Researcher: A phenylalanine sits among acidic residues on a helix of our target, a plasmid stabilization protein from Geobacteraceae. What does that surface want from a nanobody?

The target sequence is: MNIRFLEPAQNELDDAFDWYEMEQSGLGHRFLAEIQSALKRITVFPDSCSVIAPGLRRCMTRKFPYILVYGVERDTVIVVAVAHMHRRPRYWQGR

The starting nanobody is: QVQLQESGGGLVQAGGSLRLSCAASGNTDNLGIMGWYRQAPGKEREFVAAIRRDGKALYADSVKGRFTISRDNAKNTVYLQMNSLKPEDTAVYYCASILFGYWGQGTQVTVSS

Structure prediction before any mutation:
Amino acid sequence: MNIRFLEPAQNELDDAFDWYEMEQSGLGHRFLAEIQSALKRITVFPDSCSVIAPGLRRCMTRKFPYILVYGVERDTVIVVAVAHMHRRPRYWQGR
Amino acid sequence: QVQLQESGGGLVQAGGSLRLSCAASGNTDNLGIMGWYRQAPGKEREFVAAIRRDGKALYADSVKGRFTISRDNAKNTVYLQMNSLKPEDTAVYYCASILFGYWGQGTQVTVSS
């Protein structure tokens, strides 16, 4: 399966990487490894994560307080948000 | 599919400079954060520098002040300007699309004392 990020989700990922790497050298890379692991699970089992709205699912990262909000269109995973767990619920609606 | 091709490596004396290029081709619409990594013989691959789409850069401590990463999004090309080179900078340098796991073939940089 292919993976595509909506621009706001890409910005969220980049900002999180920058934040963690500023906190500690190497921590941003560990964050990206967790995101990559979550994306791999999604591409192998696209229907395994919780449905949160019509056509949208949520997948939790294991070691960081982040979730991926995504949908599937044909053979493509579309990442709608890379969201910190403590963000306002559904703040990504309208994307 | 994305292909990454590094160029610009070579042999240089200590104190010298090299500029590496990484040209991306294929489906380049979503390359994300691009990075340079290096691997010396018998060592693990190590992070050198990363650059976001907006041009914000991040460096390993060992290269800060000597190396500069930049990108030209119109050309889908990332650069690494390496100044004040030291023998310990000798390695194969790899370009990567970090999150998506695309890697180039690598280019050799050899710094003689």

Modeller: That is the target's F17, near D14, D15 and D18. The binder's CDR1 and CDR2 loops meet this helix, while CDR3 reaches a hydrophobic patch including the target's F5, I35 and L39. Numbering is sequential along each chain, without an antibody scheme. All structures and outcomes here are computed, not measured.

Researcher: With the starting binder as the reference, is predicted binding gained or reduced with K56→R + F100→N?

Modeller: Reduced. In the reference, K56 forms a salt bridge with the target's D18, and F100 rests against its I3 and F5. The mutant has no reliable pose. Arginine keeps the charge, so the lost aromatic ring is the likelier cause, though neither substitution is isolated.

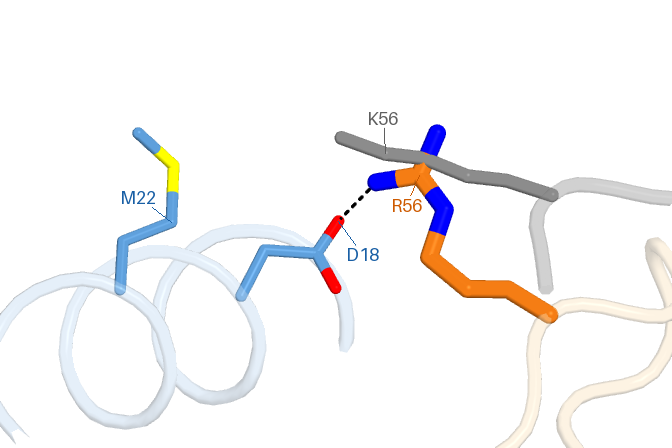
K56→R, with the old side chain gray, the new one orange and the target's D18 and M22 blue. These views use one predicted model apiece and draw its polar contacts as dashes; the text counts only contacts that most of the models share.

Researcher: How would you tag the prediction for I33→L + D54→T: better, worse or tie?

Modeller: Better, and it becomes the reference. L33 keeps the contact with the target's F17 but drops D14, while position 54 has no steady contact either way. The binder's I98 gains a backbone hydrogen bond to the target's Q36, and K56 loses its salt bridge. These mixed changes don't clearly explain the gain.

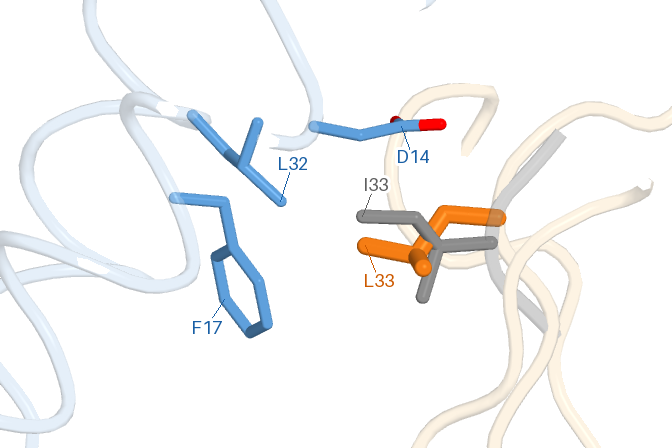
I33→L beside the target's D14, F17 and L32.

Researcher: Would L33→A + L99→I make the binder better?

Modeller: Probably not; it looks far worse, and cannot be placed with confidence. Alanine removes most of the side chain that meets the target's F17. Isoleucine branches closer to the backbone than leucine, which may spoil the fit against the target's F5 and I35.

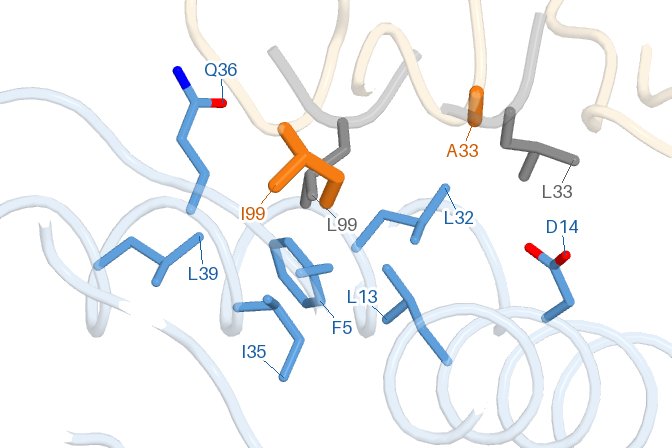
L99→I + L33→A near the target's F5, D14 and I35.

Researcher: Is the L33→A + I98→R + L99→F mutant expected to hold the target as well as before?

Modeller: No, far less well. R98 forms salt bridges with the target's D14 and D18, and F99 reaches its I3, F5, L13 and L39. However, both positions lose their backbone hydrogen bonds to Q36, and A33 gives up F17, only grazing D14. The new contacts apparently fail to compensate.

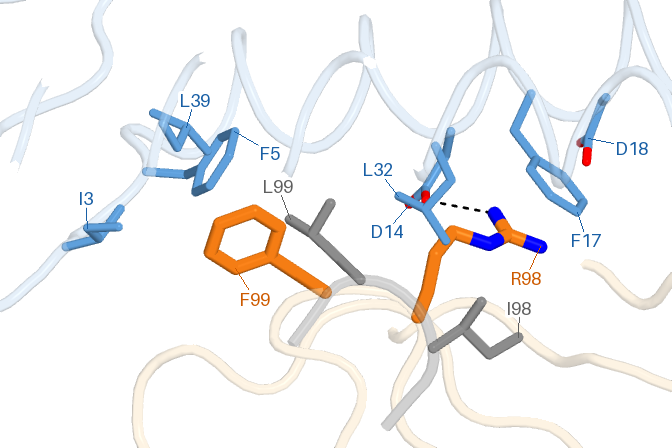
L99→F + I98→R with the target's F5, D14, D18 and L39.

Researcher: Does N30→S + L33→M + L99→F gain or lose predicted binding?

Modeller: It gains, giving a new reference. F99 spreads across the target's F5, L13, L32, I35, Q36 and L39, retaining the backbone hydrogen bond to Q36, and M33 covers D14 and F17. S30 loses a hydrogen bond to the target's I3 backbone, and the binder's I98 and F100 shed contacts. The larger ring plausibly fills the hydrophobic patch better, though the previous mutant shows it cannot guarantee a gain.

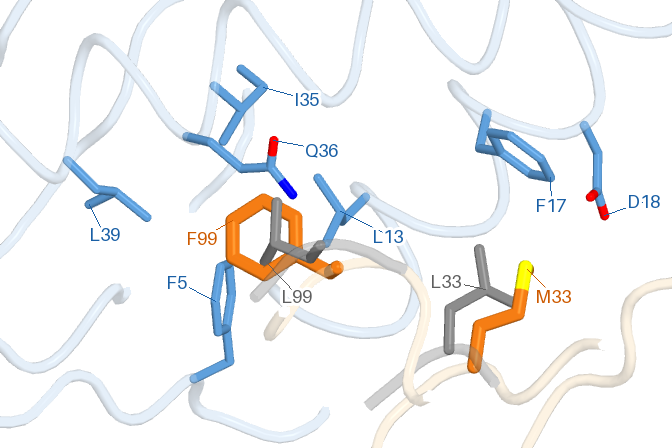
L99→F + L33→M among the target's F5, L13, F17 and L39.

Researcher: Better, worse or tie for M33→T + R53→T + F99→L?

Modeller: Far worse in the prediction, with no dependable pose. The mutant removes R53's salt bridge to the target's E7 and shrinks the side chains facing F17 and the hydrophobic patch. Leucine serves at 99 in earlier references, so it may not explain the whole drop.

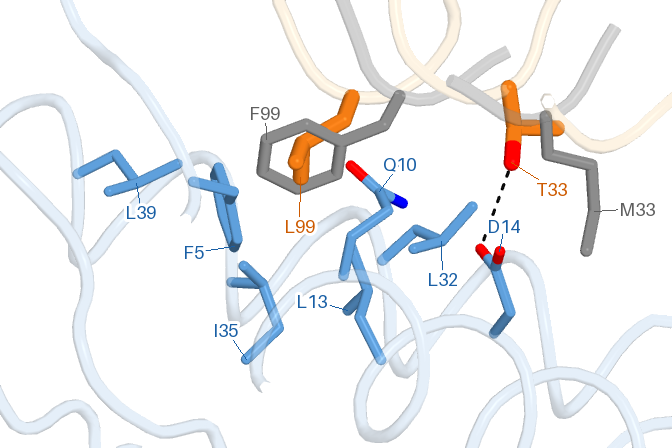
F99→L + M33→T near the target's F5, L13 and D14.

Researcher: Would G32→S + F99→L + F100→N improve the binder?

Modeller: Probably not; it looks much worse, and its placement is uncertain. The binder's F99 and F100 both lie against the target's F5, and both rings disappear. That probably matters more than changing G32, which only brushes the target's Q10.

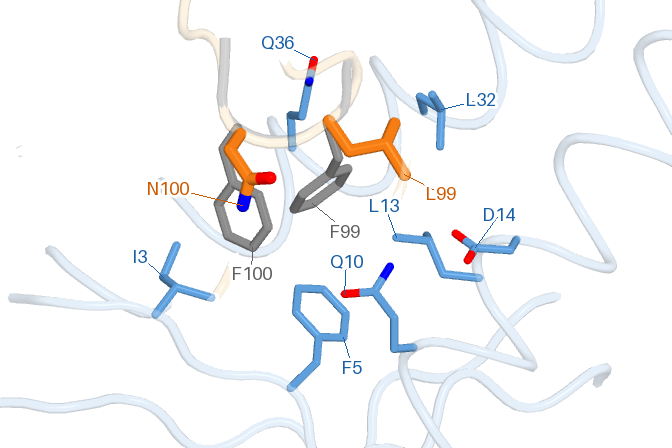
F99→L + F100→N overlaid on the reference pose, with the target's I3, F5 and L13.

Researcher: Does R53→P + F99→L + F100→Y hold on as well as the reference?

Modeller: No, its predicted hold is far weaker, and no clear pose emerges. Tyrosine keeps a ring at 100, but position 99 loses its own. Proline cannot replace the salt bridge to the target's E7 and may also distort CDR2.

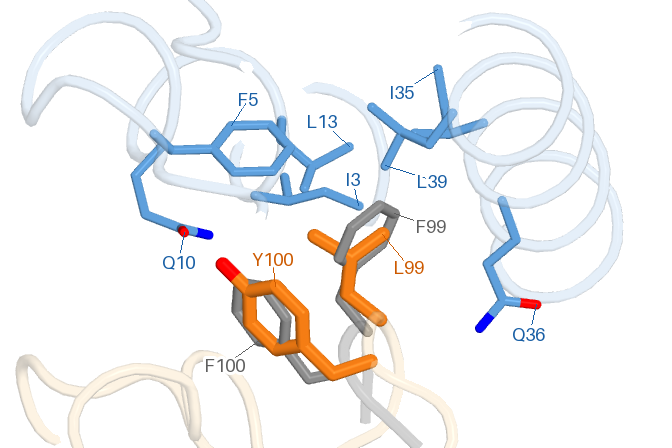
F99→L + F100→Y beside the target's I3, F5 and I35.

Researcher: Is modelled binding gained or reduced with M33→I + K56→H + F99→S?

Modeller: Greatly reduced, without a trustworthy pose. Small, polar serine would leave the hydrophobic patch poorly covered. Histidine, being mostly neutral, is also a poor replacement for K56, which pairs with the target's D18 in this reference.

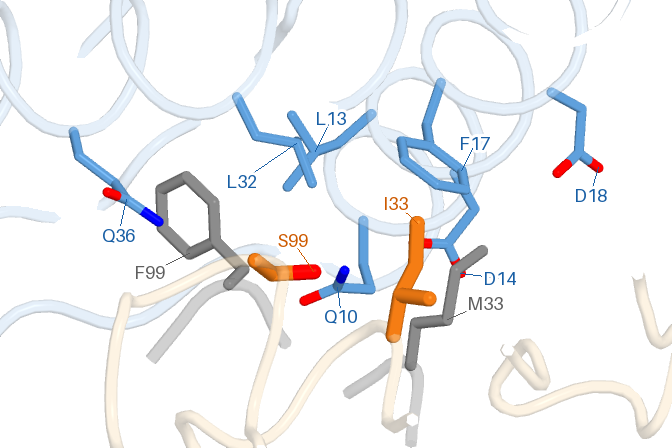
F99→S + M33→I near the target's L13, F17 and L32.

Researcher: Which tag fits S30→L + M33→L + G101→E: better, worse or tie?

Modeller: Better by prediction, so this becomes the reference. E101 packs against the target's Q36, where glycine has no steady contact, and the binder's L58 picks up the target's M22. L33 preserves the contacts with D14 and F17, and position 30 still only skims I3. The added packing may help, but no single substitution can take the credit.

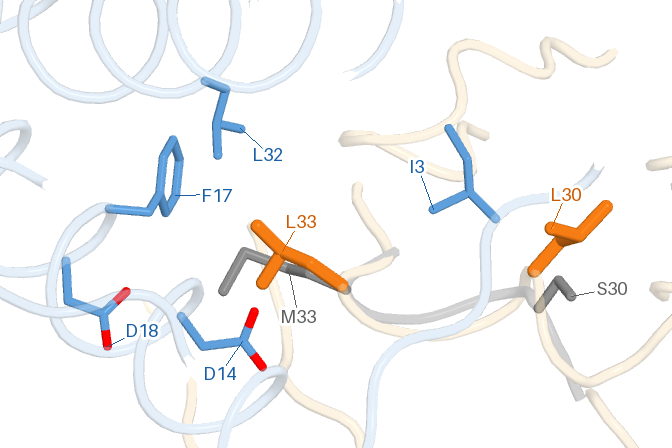
M33→L + S30→L with the target's I3, D14 and F17.

Researcher: Would D29→S + L33→R + F99→A make a better binder?

Modeller: Probably not; it looks far worse and finds no convincing pose. D29 hardly touches the target's R4, so suspicion falls on the other substitutions. Alanine strips the ring from the hydrophobic patch, and arginine puts a charge where leucine meets the target's F17.

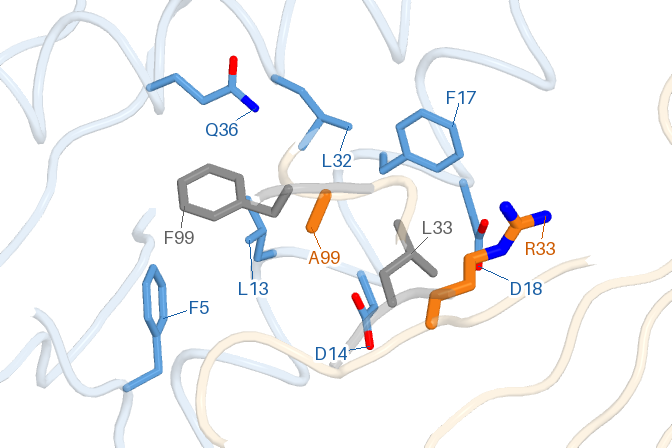
F99→A + L33→R near the target's F5, D14 and F17.

Researcher: Does D29→K + F99→D + F100→L keep the reference's hold?

Modeller: No, it is predicted to hold much less well, and its contacts are unresolved. Aspartate at 99 would bury a charge among hydrophobic side chains, which is usually costly. Leucine at 100 also removes the ring lying against the target's I3 and F5.

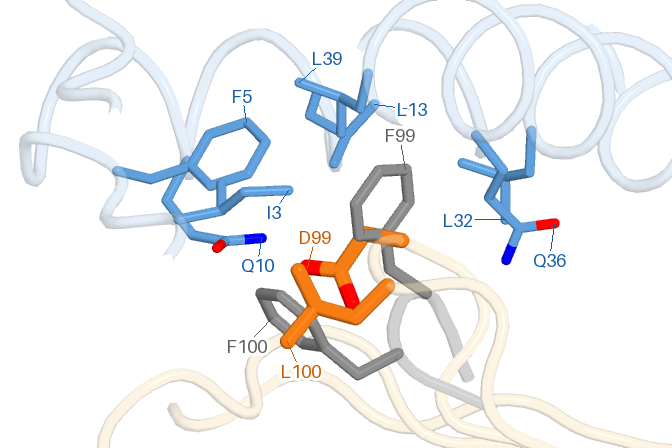
F99→D + F100→L among the target's I3, F5 and L39.

Researcher: Does predicted binding rise or fall with D29→Y + L33→V + L58→I?

Modeller: It falls sharply, with no settled pose, even though F99 remains. In the reference, L33 meets the target's D14 and F17, and L58 its E21 and M22. Both replacements stay hydrophobic but branch nearer the backbone, so shape may matter. The bulky tyrosine near the target's R4 could also contribute.

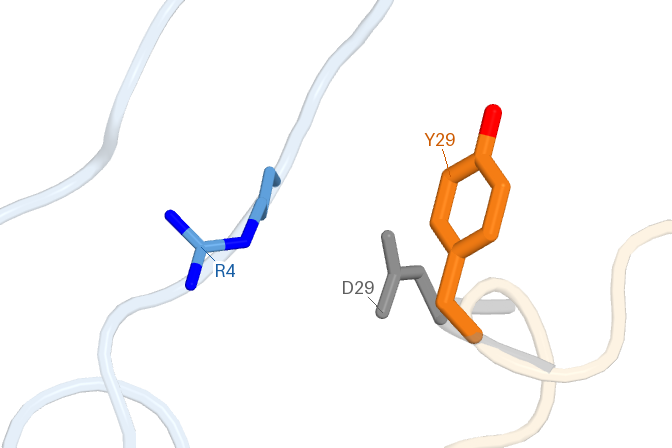
D29→Y overlaid on the reference pose beside the target's R4.

Researcher: Is L33→I + R52→P predicted to be better, worse or a tie?

Modeller: Far worse. R52 forms salt bridges with the target's D15 and D18, whereas P52 only rests against D14. I33 keeps the target's D14 and F17 and adds L32. That points to the lost charge pairing, or proline's backbone constraint, as the likelier cause.

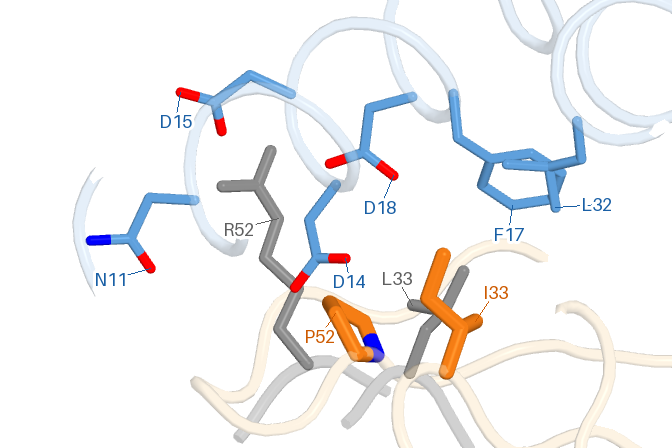
L33→I + R52→P with the target's D14, D15, F17 and D18.

Researcher: Would L33→A + F99→V + E101→T help?

Modeller: Probably not; it looks much worse, with no reliable placement. The side chains facing the target's F17, hydrophobic patch and Q36 all shrink, presumably leaving too little to fill the interface.

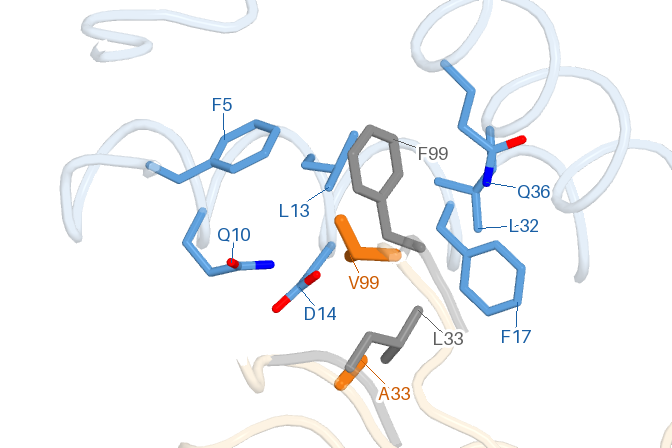
F99→V + L33→A overlaid on the reference pose, with the target's F5, F17 and Q36.

Researcher: Does L58→N + F99→Y still hold the target as well?

Modeller: No, the modelled hold is far weaker and the pose uncertain. Tyrosine keeps the ring but may push a hydroxyl into the hydrophobic patch. Asparagine may give up leucine's packing against the target's E21 and M22. Either could be responsible.

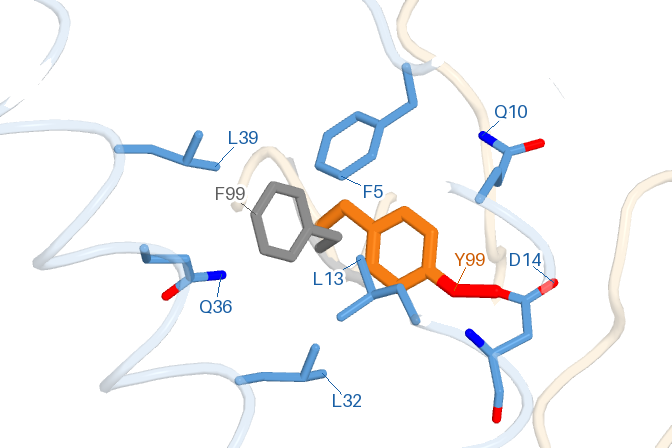
F99→Y among the target's F5, L13, L32 and L39.

Researcher: Is computed binding gained or reduced with D29→N + G32→V + R52→N?

Modeller: Reduced by a lot, with no clear pose. Neutral asparagine cannot reproduce R52's salt bridges to the target's D15 and D18, echoing the proline mutant at that position. Valine at 32 may also crowd the loop near the target's Q10.

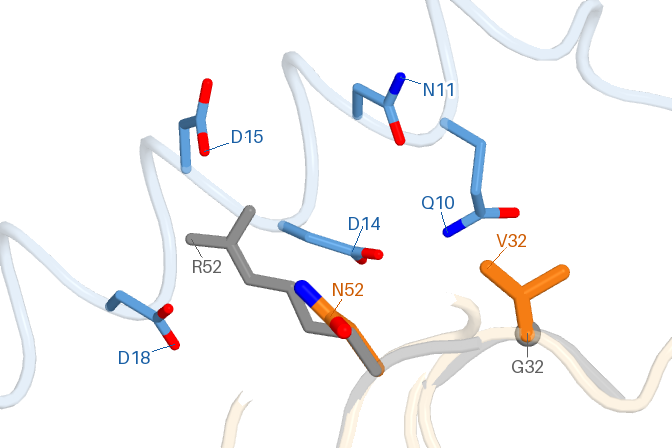
R52→N + G32→V overlaid on the reference pose, with the target's Q10, D15 and D18.

Researcher: How would you tag L30→G + G32→K + L33→S: better, worse or tie?

Modeller: Far worse, as predicted here, and it cannot be placed reliably. Serine removes the hydrophobic side chain against the target's F17. Positions 30 and 32 make only glancing contacts, but moving a glycine could reshape CDR1.

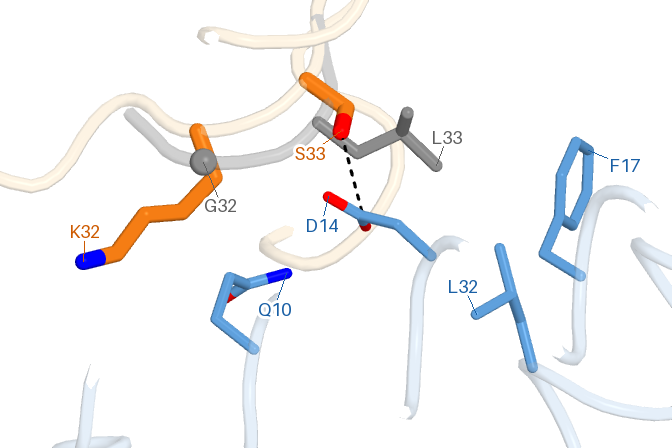
L33→S + G32→K near the target's Q10, D14 and F17.

Researcher: Which design is best overall?

Modeller: The one carrying N30→L + I33→L + D54→T + L99→F + G101→E. It is predicted to bind far better than the start, with a confidently modelled interface.

Its sequence is: QVQLQESGGGLVQAGGSLRLSCAASGNTDLLGLMGWYRQAPGKEREFVAAIRRTGKALYADSVKGRFTISRDNAKNTVYLQMNSLKPEDTAVYYCASIFFEYWGQGTQVTVSS

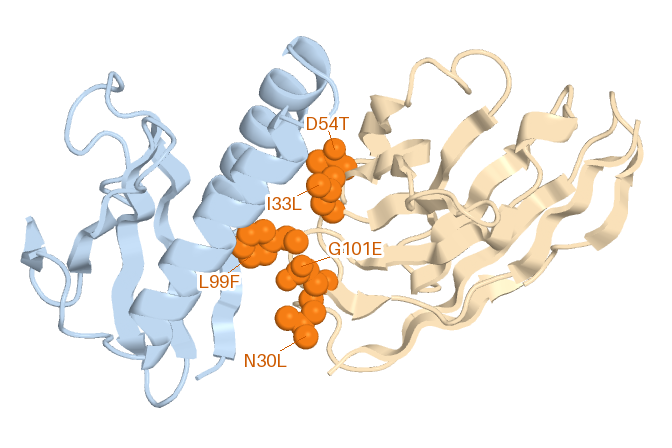
The whole final complex, with the target pale blue, the binder pale orange and side chains that differ from the start as orange spheres.

Researcher: So what does this target want from a binder?

Modeller: The predictions favor phenylalanine at binder position 99, filling the hydrophobic patch with a backbone hydrogen bond to the target's Q36, and another at 100 against I3 and F5. They favor leucine or methionine at 33 against the target's F17, and arginine at 52 for its D15 and D18. Around these, the binder's L58 meets E21 and M22, its E101 meets Q36, and its framework Y37 and F47 meet H29.

They disfavor mutants with small or polar residues at 33 or 99, or without the charge at 52 or the ring at 100. Because every mutant combines substitutions, these preferences for individual positions remain inferences.